The starting design is a nanobody (VHH) of 123 residues, modelled against a protein-(glutamine-N5) methyltransferase from an unclassified Bifidobacterium.

The starting nanobody reads: QVQLVESGGGLAQAGGSLRLSCAASGRTDDIFLMAWFRQPPGKEREFVAAGFFRNGLTYYADSVKGRFTISRDNAKNTVYLQMNSLKPEDTAVYYCAANVGPESGTLSFLDYWGQGTQVTVSS

The target, possibly a single domain of the enzyme, reads: MSEIVTMKLGSRKTVRHEELPDGGYREFVGWQGGMSPKEVWQAGNSWWKLEPDRAVRCDLAVTLNPGNVVVCVAKIRGLIKREDMRMGFIGEPVESKYDA

In silico complex, binder last:
Amino acid sequence: MSEIVTMKLGSRKTVRHEELPDGGYREFVGWQGGMSPKEVWQAGNSWWKLEPDRAVRCDLAVTLNPGNVVVCVAKIRGLIKREDMRMGFIGEPVESKYDA
Amino acid sequence: QVQLVESGGGLAQAGGSLRLSCAASGRTDDIFLMAWFRQPPGKEREFVAAGFFRNGLTYYADSVKGRFTISRDNAKNTVYLQMNSLKPEDTAVYYCAANVGPESGTLSFLDYWGQGTQVTVSS
Repeated sequence: MSEIVTMKLGSRKTVRHEELPDGGYREFVGWQGGMSPKEVWQAGNSWWKLEPDRAVRCDLAVTLNPGNVVVCVAKIRGLIKREDMRMGFIGEPVESKYDA
Repeated sequence: QVQLVESGGGLAQAGGSLRLSCAASGRTDDIFLMAWFRQPPGKEREFVAAGFFRNGLTYYADSVKGRFTISRDNAKNTVYLQMNSLKPEDTAVYYCAANVGPESGTLSFLDYWGQGTQVTVSS
């Protein structure tokens, strides 16, 4: 069964060259205006304390800015558990709009 | 504290149309997402379509893209699924689901689900 996970970014916060689930790196988490969908995805896709049994069922991720505006929709293709038991999503942003 | 009620299910012939409704009640102010899922006979529940309140964004599963349209009446907190060009493979129990915005710096899953409405498409 598929589910949808929603992540709400907080304020921009510097992290020190933090490894992403797909092997890349990020220098910050959180929201700042002007971010691309890829930057939004990378700022919010990982190192969450969450319920593993629900996380594995998610095919789609939605990222909100602090104003509850959707700033990224991504397909999830994988889930990675870090040694501290926090989890990160492997995926990529998709086109989220479909004209009626 | 949100209740979801689906309606509009029933029987259709292949090639026909149905329109499903999902009415949200209770503490609806924070709902940012309403979505449709379906569970075909003997299969796991699968995603169908989602509508996002703030941006007017929609997203569809590939299997229904171009045939189904999600729409909203924000004044009524009601979401619709217009199902056109129905196929027997669309036979399923259709569920409405909703999510409210989590706290900043956190995440949430779909918290609210309806009881489902049966759609049956005959050949």

Every structure and every change in binding described here comes from computation, not experiment. Residues are numbered sequentially along each chain, without an antibody scheme.

The binder's CDR3 runs along the target's N-terminal strand, pairing backbone to backbone with target Thr6 and Lys8. Binder Leu107 lies against target Val5, Met7, Trp48 and Leu50, while binder Phe109 meets target Val5, Arg54, Ala55 and Cys58. CDR1 touches target Ile4, Thr6 and Leu64, CDR2 covers a valine-rich patch, and framework residues meet the target's first few residues. Each step tries a set of binder swaps on the working design, the best so far, and is judged against it.

Step 1. The predicted effect of Asn55Gly + Gly105Ala + Leu110Tyr is that binding gets much weaker. The original residues hydrogen-bond to target Val70, Lys8 and Arg54, respectively. The variant cannot be placed reliably on the target, so there are no new contacts to explain the loss. The starting design stays.

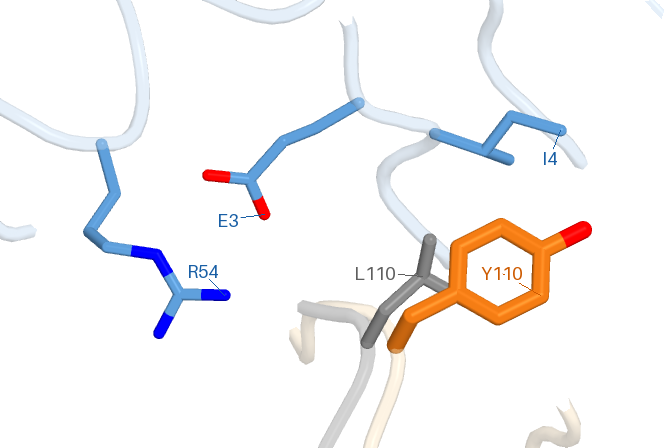
Leu110Tyr beside target Glu3, Ile4 and Arg54, with the old side chain gray, the new one orange and target residues blue. Here and below, any dashes link polar atoms that lie close in one sampled model; the text counts only contacts that most of the models share.

Step 2. There is reason to expect that Leu57Ile + Thr58Asn makes binding neither stronger nor weaker. In CDR2, isoleucine trades leucine's contact with target Val70 for one with Tyr98, plausibly an even hydrophobic exchange. Position 58 has no lasting contact before or after. Neither swap is kept.

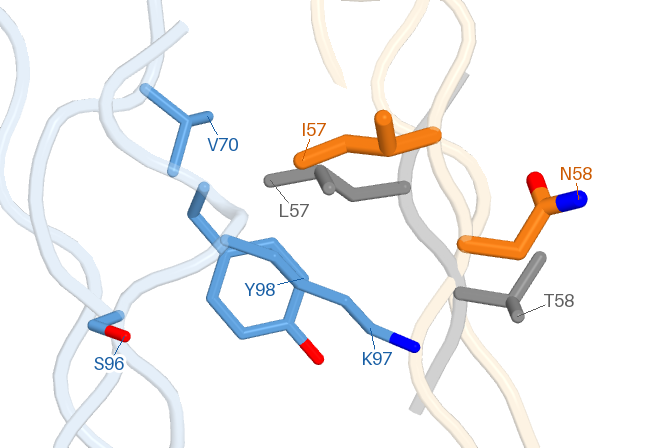
Leu57Ile + Thr58Asn near target Val70, Ser96, Lys97 and Tyr98.

Step 3. When you put Leu57Phe + Thr58Asp + Ser104Ala into the binder, predicted affinity holds. The new ring leaves target Val70 for Val73 and Tyr98, and the aspartate finds no steady partner. In CDR3, alanine rests on target Lys8, which serine only brushed. These contacts seem to offer no net gain, and the working design stands.

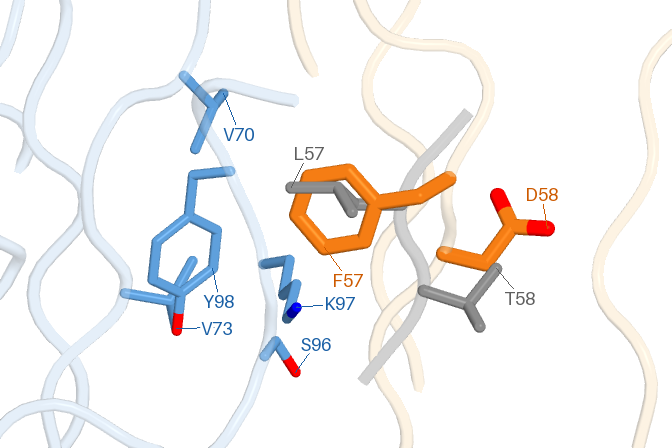
Leu57Phe + Thr58Asp near target Val70, Val73 and Tyr98.

Step 4. Per the model, binding after Phe32Tyr + Arg54Met + Phe109Pro moves downward. The tyrosine adds a hydrogen bond to target Thr6, while the methionine keeps target Val69 but loses Asn68. Proline retains only target Arg54 from the site that binder Phe109 filled. Losing that ring's broad coverage is a plausible cause, though the swaps are not tested separately. All are dropped.

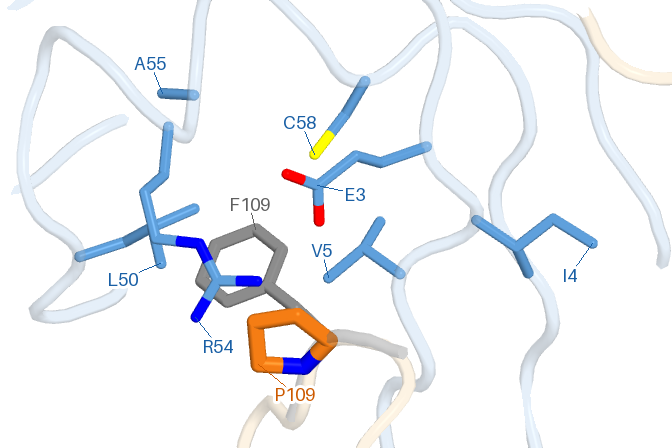
Phe109Pro among target Val5, Leu50, Arg54, Ala55 and Cys58.

Step 5. The Asn55Ala + Leu110Phe variant is predicted to bind less avidly than the working design, and is set aside. Alanine still touches target Val70 but has no side-chain amide to bond with its backbone. Phenylalanine stays on target Ile4, yet the backbone hydrogen bond to target Arg54 disappears. Binder Leu33 and Phe37 also lose target Ile4, suggesting that the larger ring disturbs nearby packing.

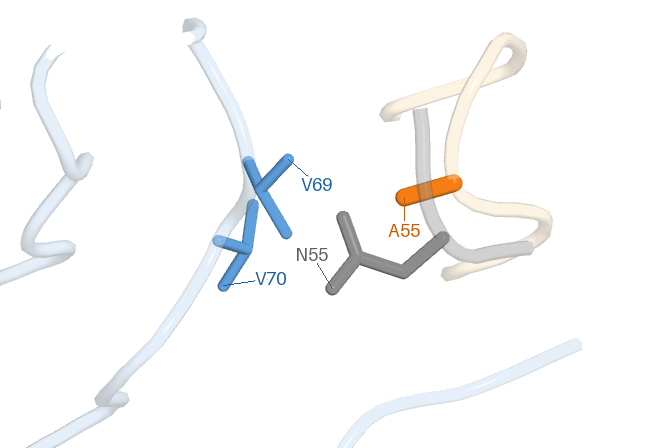
Asn55Ala beside target Val69 and Val70.

Step 6. With Thr58Glu + Pro102Thr + Ser104Ala, computed affinity stays about where it was. Proline's packing against target Thr6 and Lys8 gives way to a hydrogen bond from threonine's backbone to that lysine, which the alanine also touches. The glutamate has no steady partner. Gains and losses appear to balance, and nothing is carried forward.

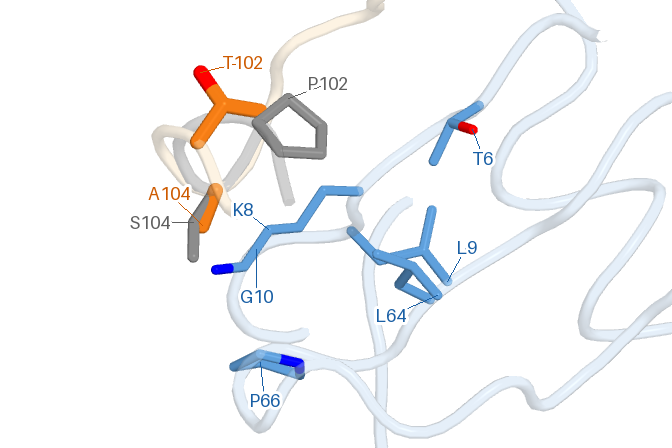
Pro102Thr + Ser104Ala near target Thr6, Lys8, Leu64 and Pro66.

Step 7. The expected effect of Phe32Leu + Leu33Tyr + Arg54Lys is that binding gets stronger. In CDR1, binder Leu33 reached only target Ile4; tyrosine spans Ile4, Thr6 and Val62 and hydrogen-bonds to Thr6. A ring with a polar tip suits this mixed surface and may explain the gain, although no variant isolates it. Position 32 shifts from target Thr6 and Leu64 to Asn68, and lysine preserves arginine's contacts with target Asn68 and Val69. Binder Asp62 also gains a salt bridge to target Lys75. All three swaps enter the working design.

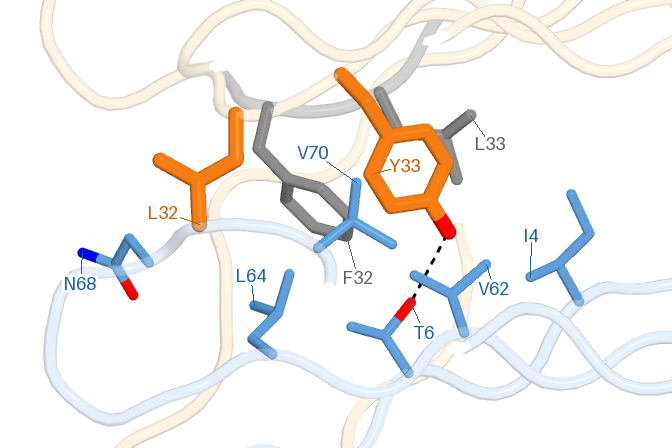
Phe32Leu + Leu33Tyr against target Ile4, Thr6, Val62, Leu64 and Asn68.

Step 8. There is reason to expect that Phe109Ile + Leu110Asn makes binding weaker. Isoleucine covers much of the ring's site, exchanging target Ala55 for Leu50. Asparagine hydrogen-bonds to the backbone of target Ile4, but the bond to target Arg54 goes. New hydrogen bonds need not pay, since polar groups must shed water to form them, and that may apply here. The pair is discarded.

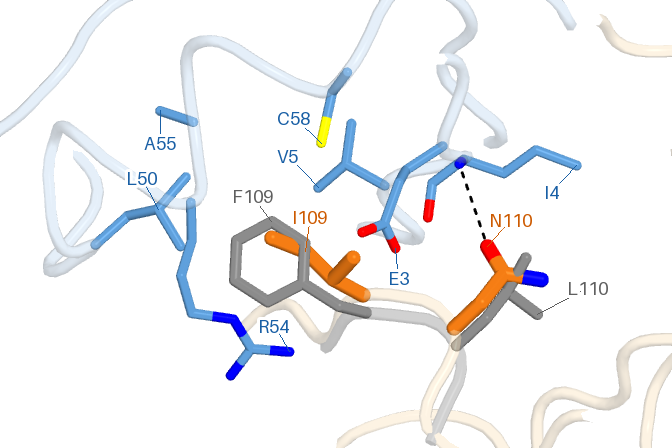
Phe109Ile + Leu110Asn among target Glu3, Ile4, Val5, Leu50 and Arg54.

Step 9. When you put Phe52Met + Gly105Pro + Phe109Asn into the binder, predicted affinity falls sharply. Methionine loses target Val73. Proline, which has no backbone NH, gives up the pairing with target Lys8 and leans on Leu9 and Gly10. Asparagine bonds to target Glu3 but abandons Val5, Ala55 and Cys58. The damage probably accumulates across these sites, and the working design is unchanged.

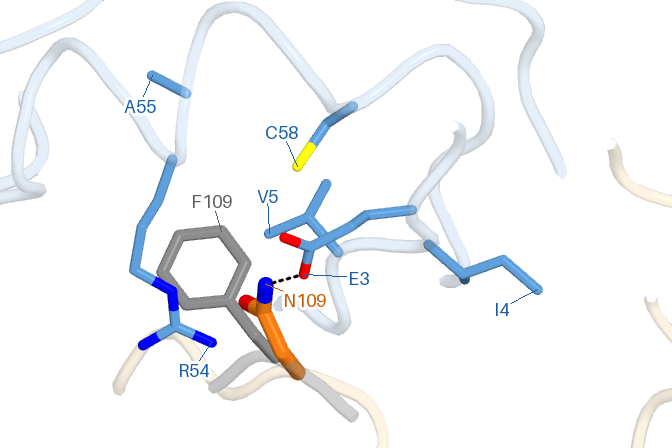
Phe109Asn among target Glu3, Val5, Arg54, Ala55 and Cys58.

Step 10. Per the model, binding after Tyr33Val + Tyr59Lys moves downward. Valine only grazes target Thr6, forfeiting tyrosine's packing and hydrogen bond. In CDR2, binder Tyr59 covered target Leu60, Val73 and Val94, a nonpolar patch that the charged lysine scarcely engages. Either missing ring could account for the decline, and both tyrosines stay.

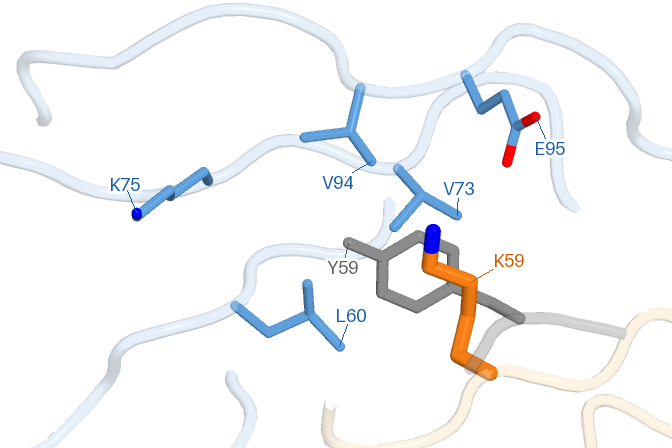
Tyr59Lys near target Leu60, Val73, Val94 and Glu95.

Step 11. The Lys54Asp + Leu107Pro + Phe109Gly variant is expected to bind far less avidly than the working design. Aspartate makes only glancing contact with target Asn68 and Val69. Proline keeps target Met7 and Trp48 but loses Val5 and Leu50, and glycine leaves the phenylalanine's site empty. Stripping neighbouring hydrophobic side chains from CDR3 is the probable cost. None is kept.

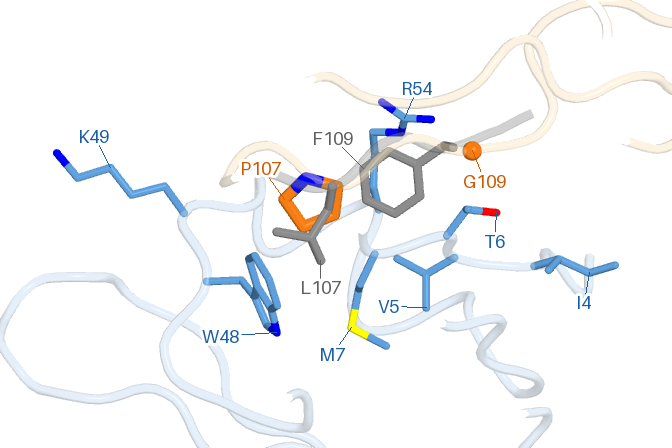
Leu107Pro + Phe109Gly near target Val5, Met7, Trp48 and Arg54.

Step 12. With Asn55Ala + Leu107Met + Leu110Val, modelled affinity falls. Methionine keeps leucine's partners and adds target Phe89. However, alanine loses the hydrogen bond to target Val70, and valine leaves target Ile4, its backbone bonding to Glu3 instead of Arg54. Binder Tyr33 also lets go of target Thr6. These losses seem to outweigh the added reach, and the set is dropped.

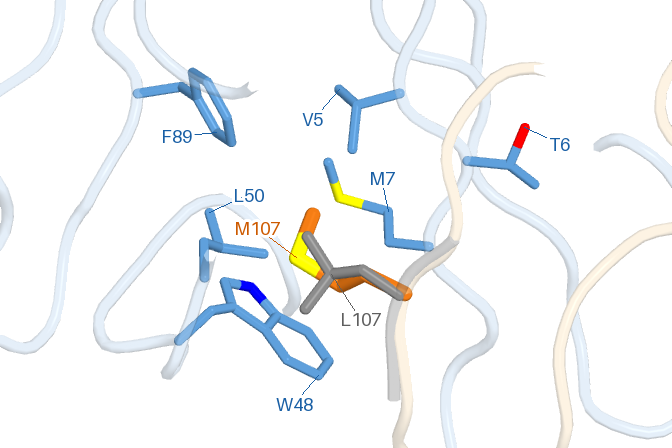
Leu107Met among target Val5, Met7, Trp48, Leu50 and Phe89.

Step 13. The computed effect of Tyr33Thr + Leu57Trp + Pro102Asp is that binding gets weaker. The short threonine makes no lasting contact. Tryptophan keeps target Val70 and exchanges Tyr98 for Ser96, while aspartate replaces proline's packing with a backbone bond to target Lys8. Since positions 57 and 102 tolerated earlier swaps, suspicion falls on the missing tyrosine. The working design stands.

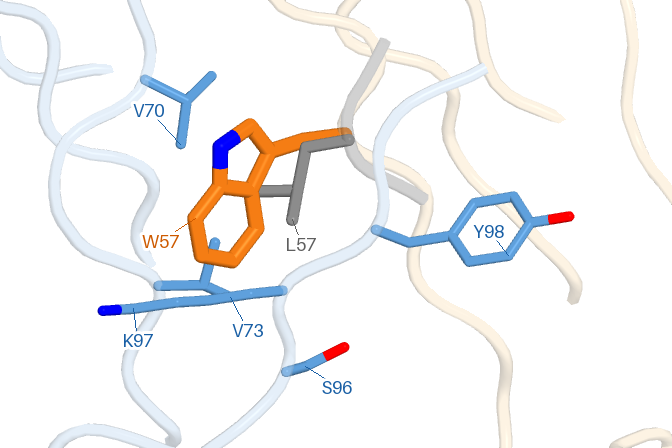
Leu57Trp near target Val70, Ser96 and Tyr98.

Step 14. There is reason to expect that Phe52Trp + Ser108Gly makes binding weaker. Tryptophan meets the same target valines, 62, 70 and 73, and glycine preserves the backbone pairing with target Thr6, so the direct contacts do not explain the result. Elsewhere, binder Tyr59 and Asn99 lose packing against target Val73 and Thr6, perhaps reflecting a shifted fit. Neither swap is adopted.

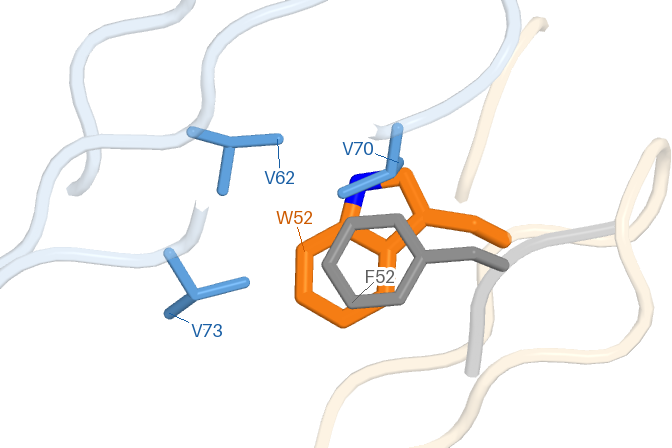
Phe52Trp against target Val62, Val70 and Val73.

Step 15. When you put Lys54Ile + Tyr59Trp into the binder, expected affinity holds. Isoleucine retains target Asn68 but not Val69. Tryptophan still covers target Val73 and Val94, trading Leu60 for Ser96, which suggests that another aromatic can serve on this patch. With no gain, the swaps are left behind.

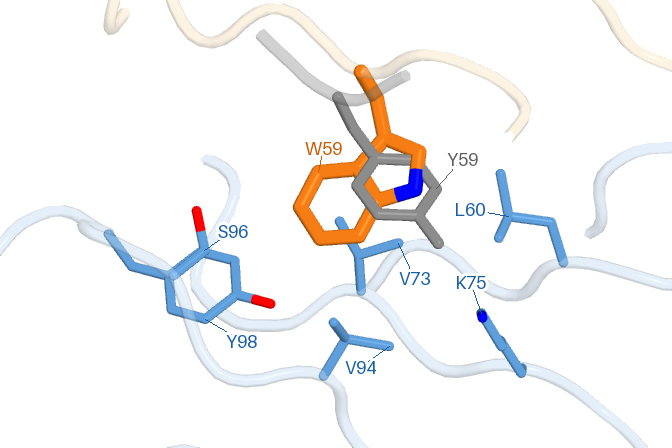
Tyr59Trp near target Leu60, Val73, Val94 and Ser96.

Step 16. Per the model, binding after Tyr33Glu + Phe52Met moves downward. Glutamate keeps a hydrogen bond to target Thr6 but none of tyrosine's packing, and methionine again misses target Val73. The salt bridge from binder Asp62 also goes. The hydrogen bond apparently cannot compensate for losing both rings, which remain in the working design.

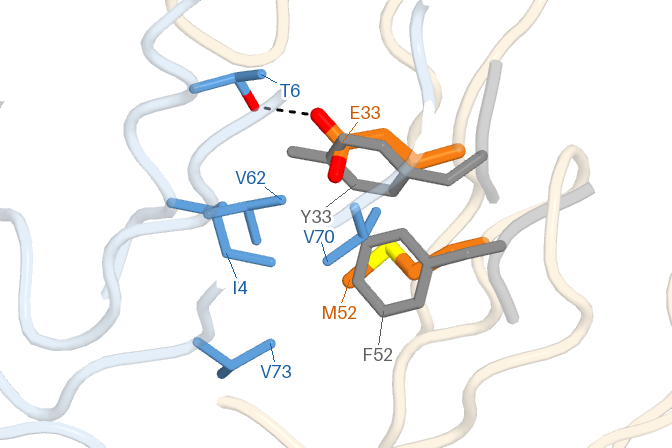
Tyr33Glu + Phe52Met near target Ile4, Thr6, Val62, Val70 and Val73.

Step 17. The Pro102Val + Ser104Gly + Thr106Gly variant is predicted to bind about as well as the working design. Positions 102 and 104 now just skim target Lys8. Binder Gly106 keeps threonine's backbone pairing with that lysine, although binder Gly105 loses its own. The replaced side chains seem to contribute little, and the variant is not taken forward.

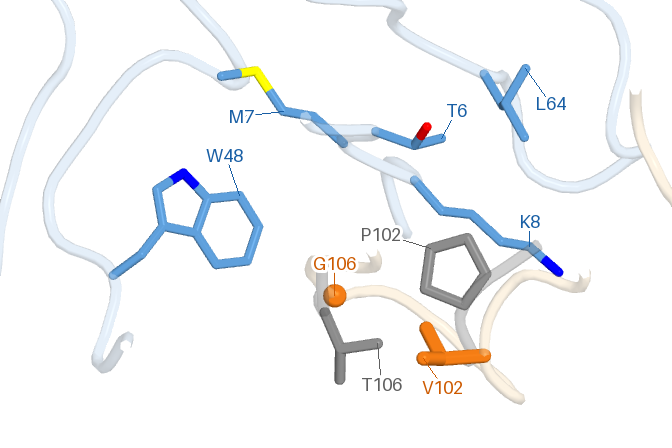
Thr106Gly + Pro102Val near target Thr6, Met7, Lys8 and Trp48.

Step 18. With Lys54Tyr + Thr106Tyr + Ser108His, computed affinity falls. Position 54 loses target Val69, as it did without penalty in step 15, and positions 106 and 108 keep their backbone bonds to target Lys8 and Thr6. The contacts offer no clear reason for the decline. The swaps are dropped.

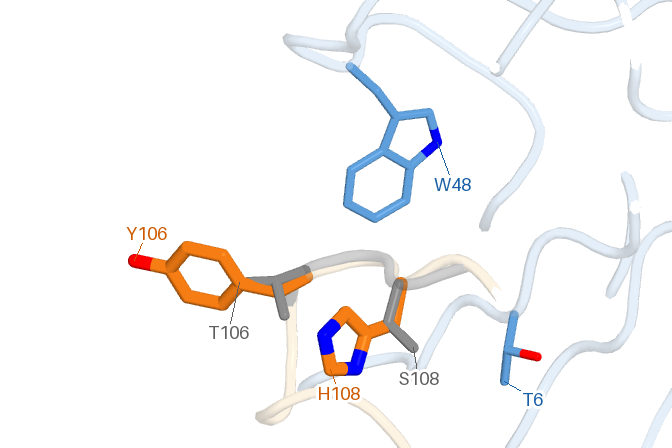
Thr106Tyr + Ser108His beside target Thr6 and Trp48.

Step 19. The predicted effect of Pro102His + Gly105Asn is that binding gets stronger. Histidine exchanges proline's packing against target Thr6 and Lys8 for a backbone hydrogen bond to that lysine. Asparagine retains glycine's pairing with target Lys8 and adds a bond to the backbone of target Gly10. It also readily adopts backbone shapes typical of glycine, which may distinguish it from the alanine and proline tried here. Threonine and aspartate at 102 made the same bond as histidine without an overall gain, so asparagine is a tempting explanation, but the credit belongs to the pair. Both are kept.

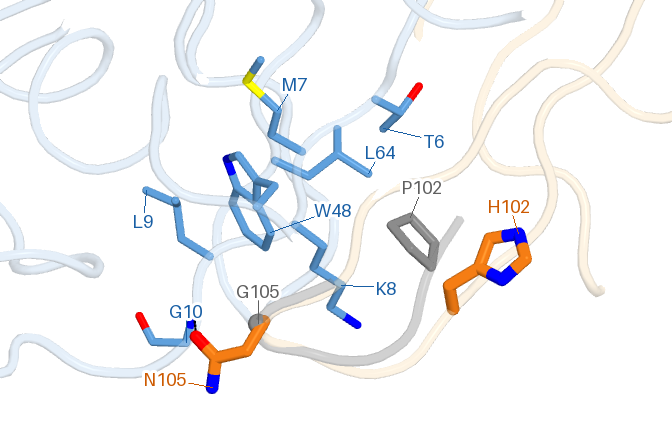
Gly105Asn + Pro102His along target Thr6, Lys8, Leu9 and Gly10.

The best design overall carries Phe32Leu + Leu33Tyr + Arg54Lys + Pro102His + Gly105Asn. It is predicted to bind far better than the starting nanobody, with a confidently modelled interface.

Its sequence reads: QVQLVESGGGLAQAGGSLRLSCAASGRTDDILYMAWFRQPPGKEREFVAAGFFKNGLTYYADSVKGRFTISRDNAKNTVYLQMNSLKPEDTAVYYCAANVGHESNTLSFLDYWGQGTQVTVSS

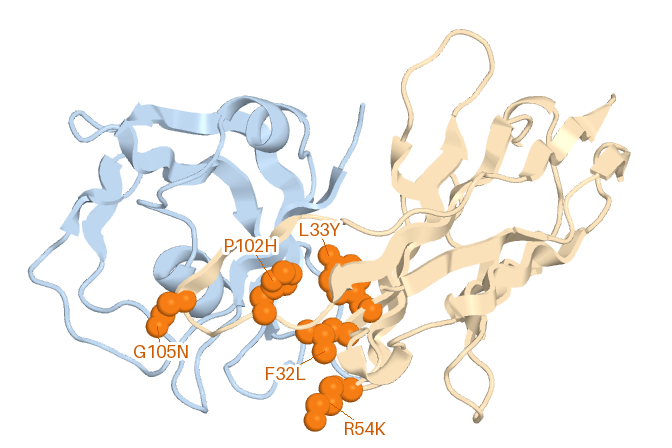
The whole final complex, with the target pale blue, the binder pale orange and side chains that differ from the start as orange spheres.

What does this target want from a binder? Because the swaps come in groups, each preference is an inference. The predictions favor a CDR3 whose backbone pairs with target Thr6 and Lys8 through binder positions 105, 106 and 108, with Asn105, accompanied by His102, extending the hydrogen bonding to target Gly10. They favor hydrophobic Leu107 and Phe109 in the binder to cover the surface around target Val5, and Leu110 to lie on target Ile4 while its backbone bonds to target Arg54.

Outside CDR3, they favor binder Tyr33, which combines packing with a hydrogen bond, Phe52 and an aromatic at 59 over the target's valines, and Asn55 bonding to the backbone of target Val70. Binder positions 54, 57, 58, 102 and 104 appear more forgiving.

The predictions disfavor replacing the rings at 33, 52, 59 and 109 with nonaromatic side chains, putting proline at 105, 107 or 109, and adding bulk at 52 or 110. They give no support for changing binder Ser108, or for gaining a hydrogen bond at the price of a ring's hydrophobic packing.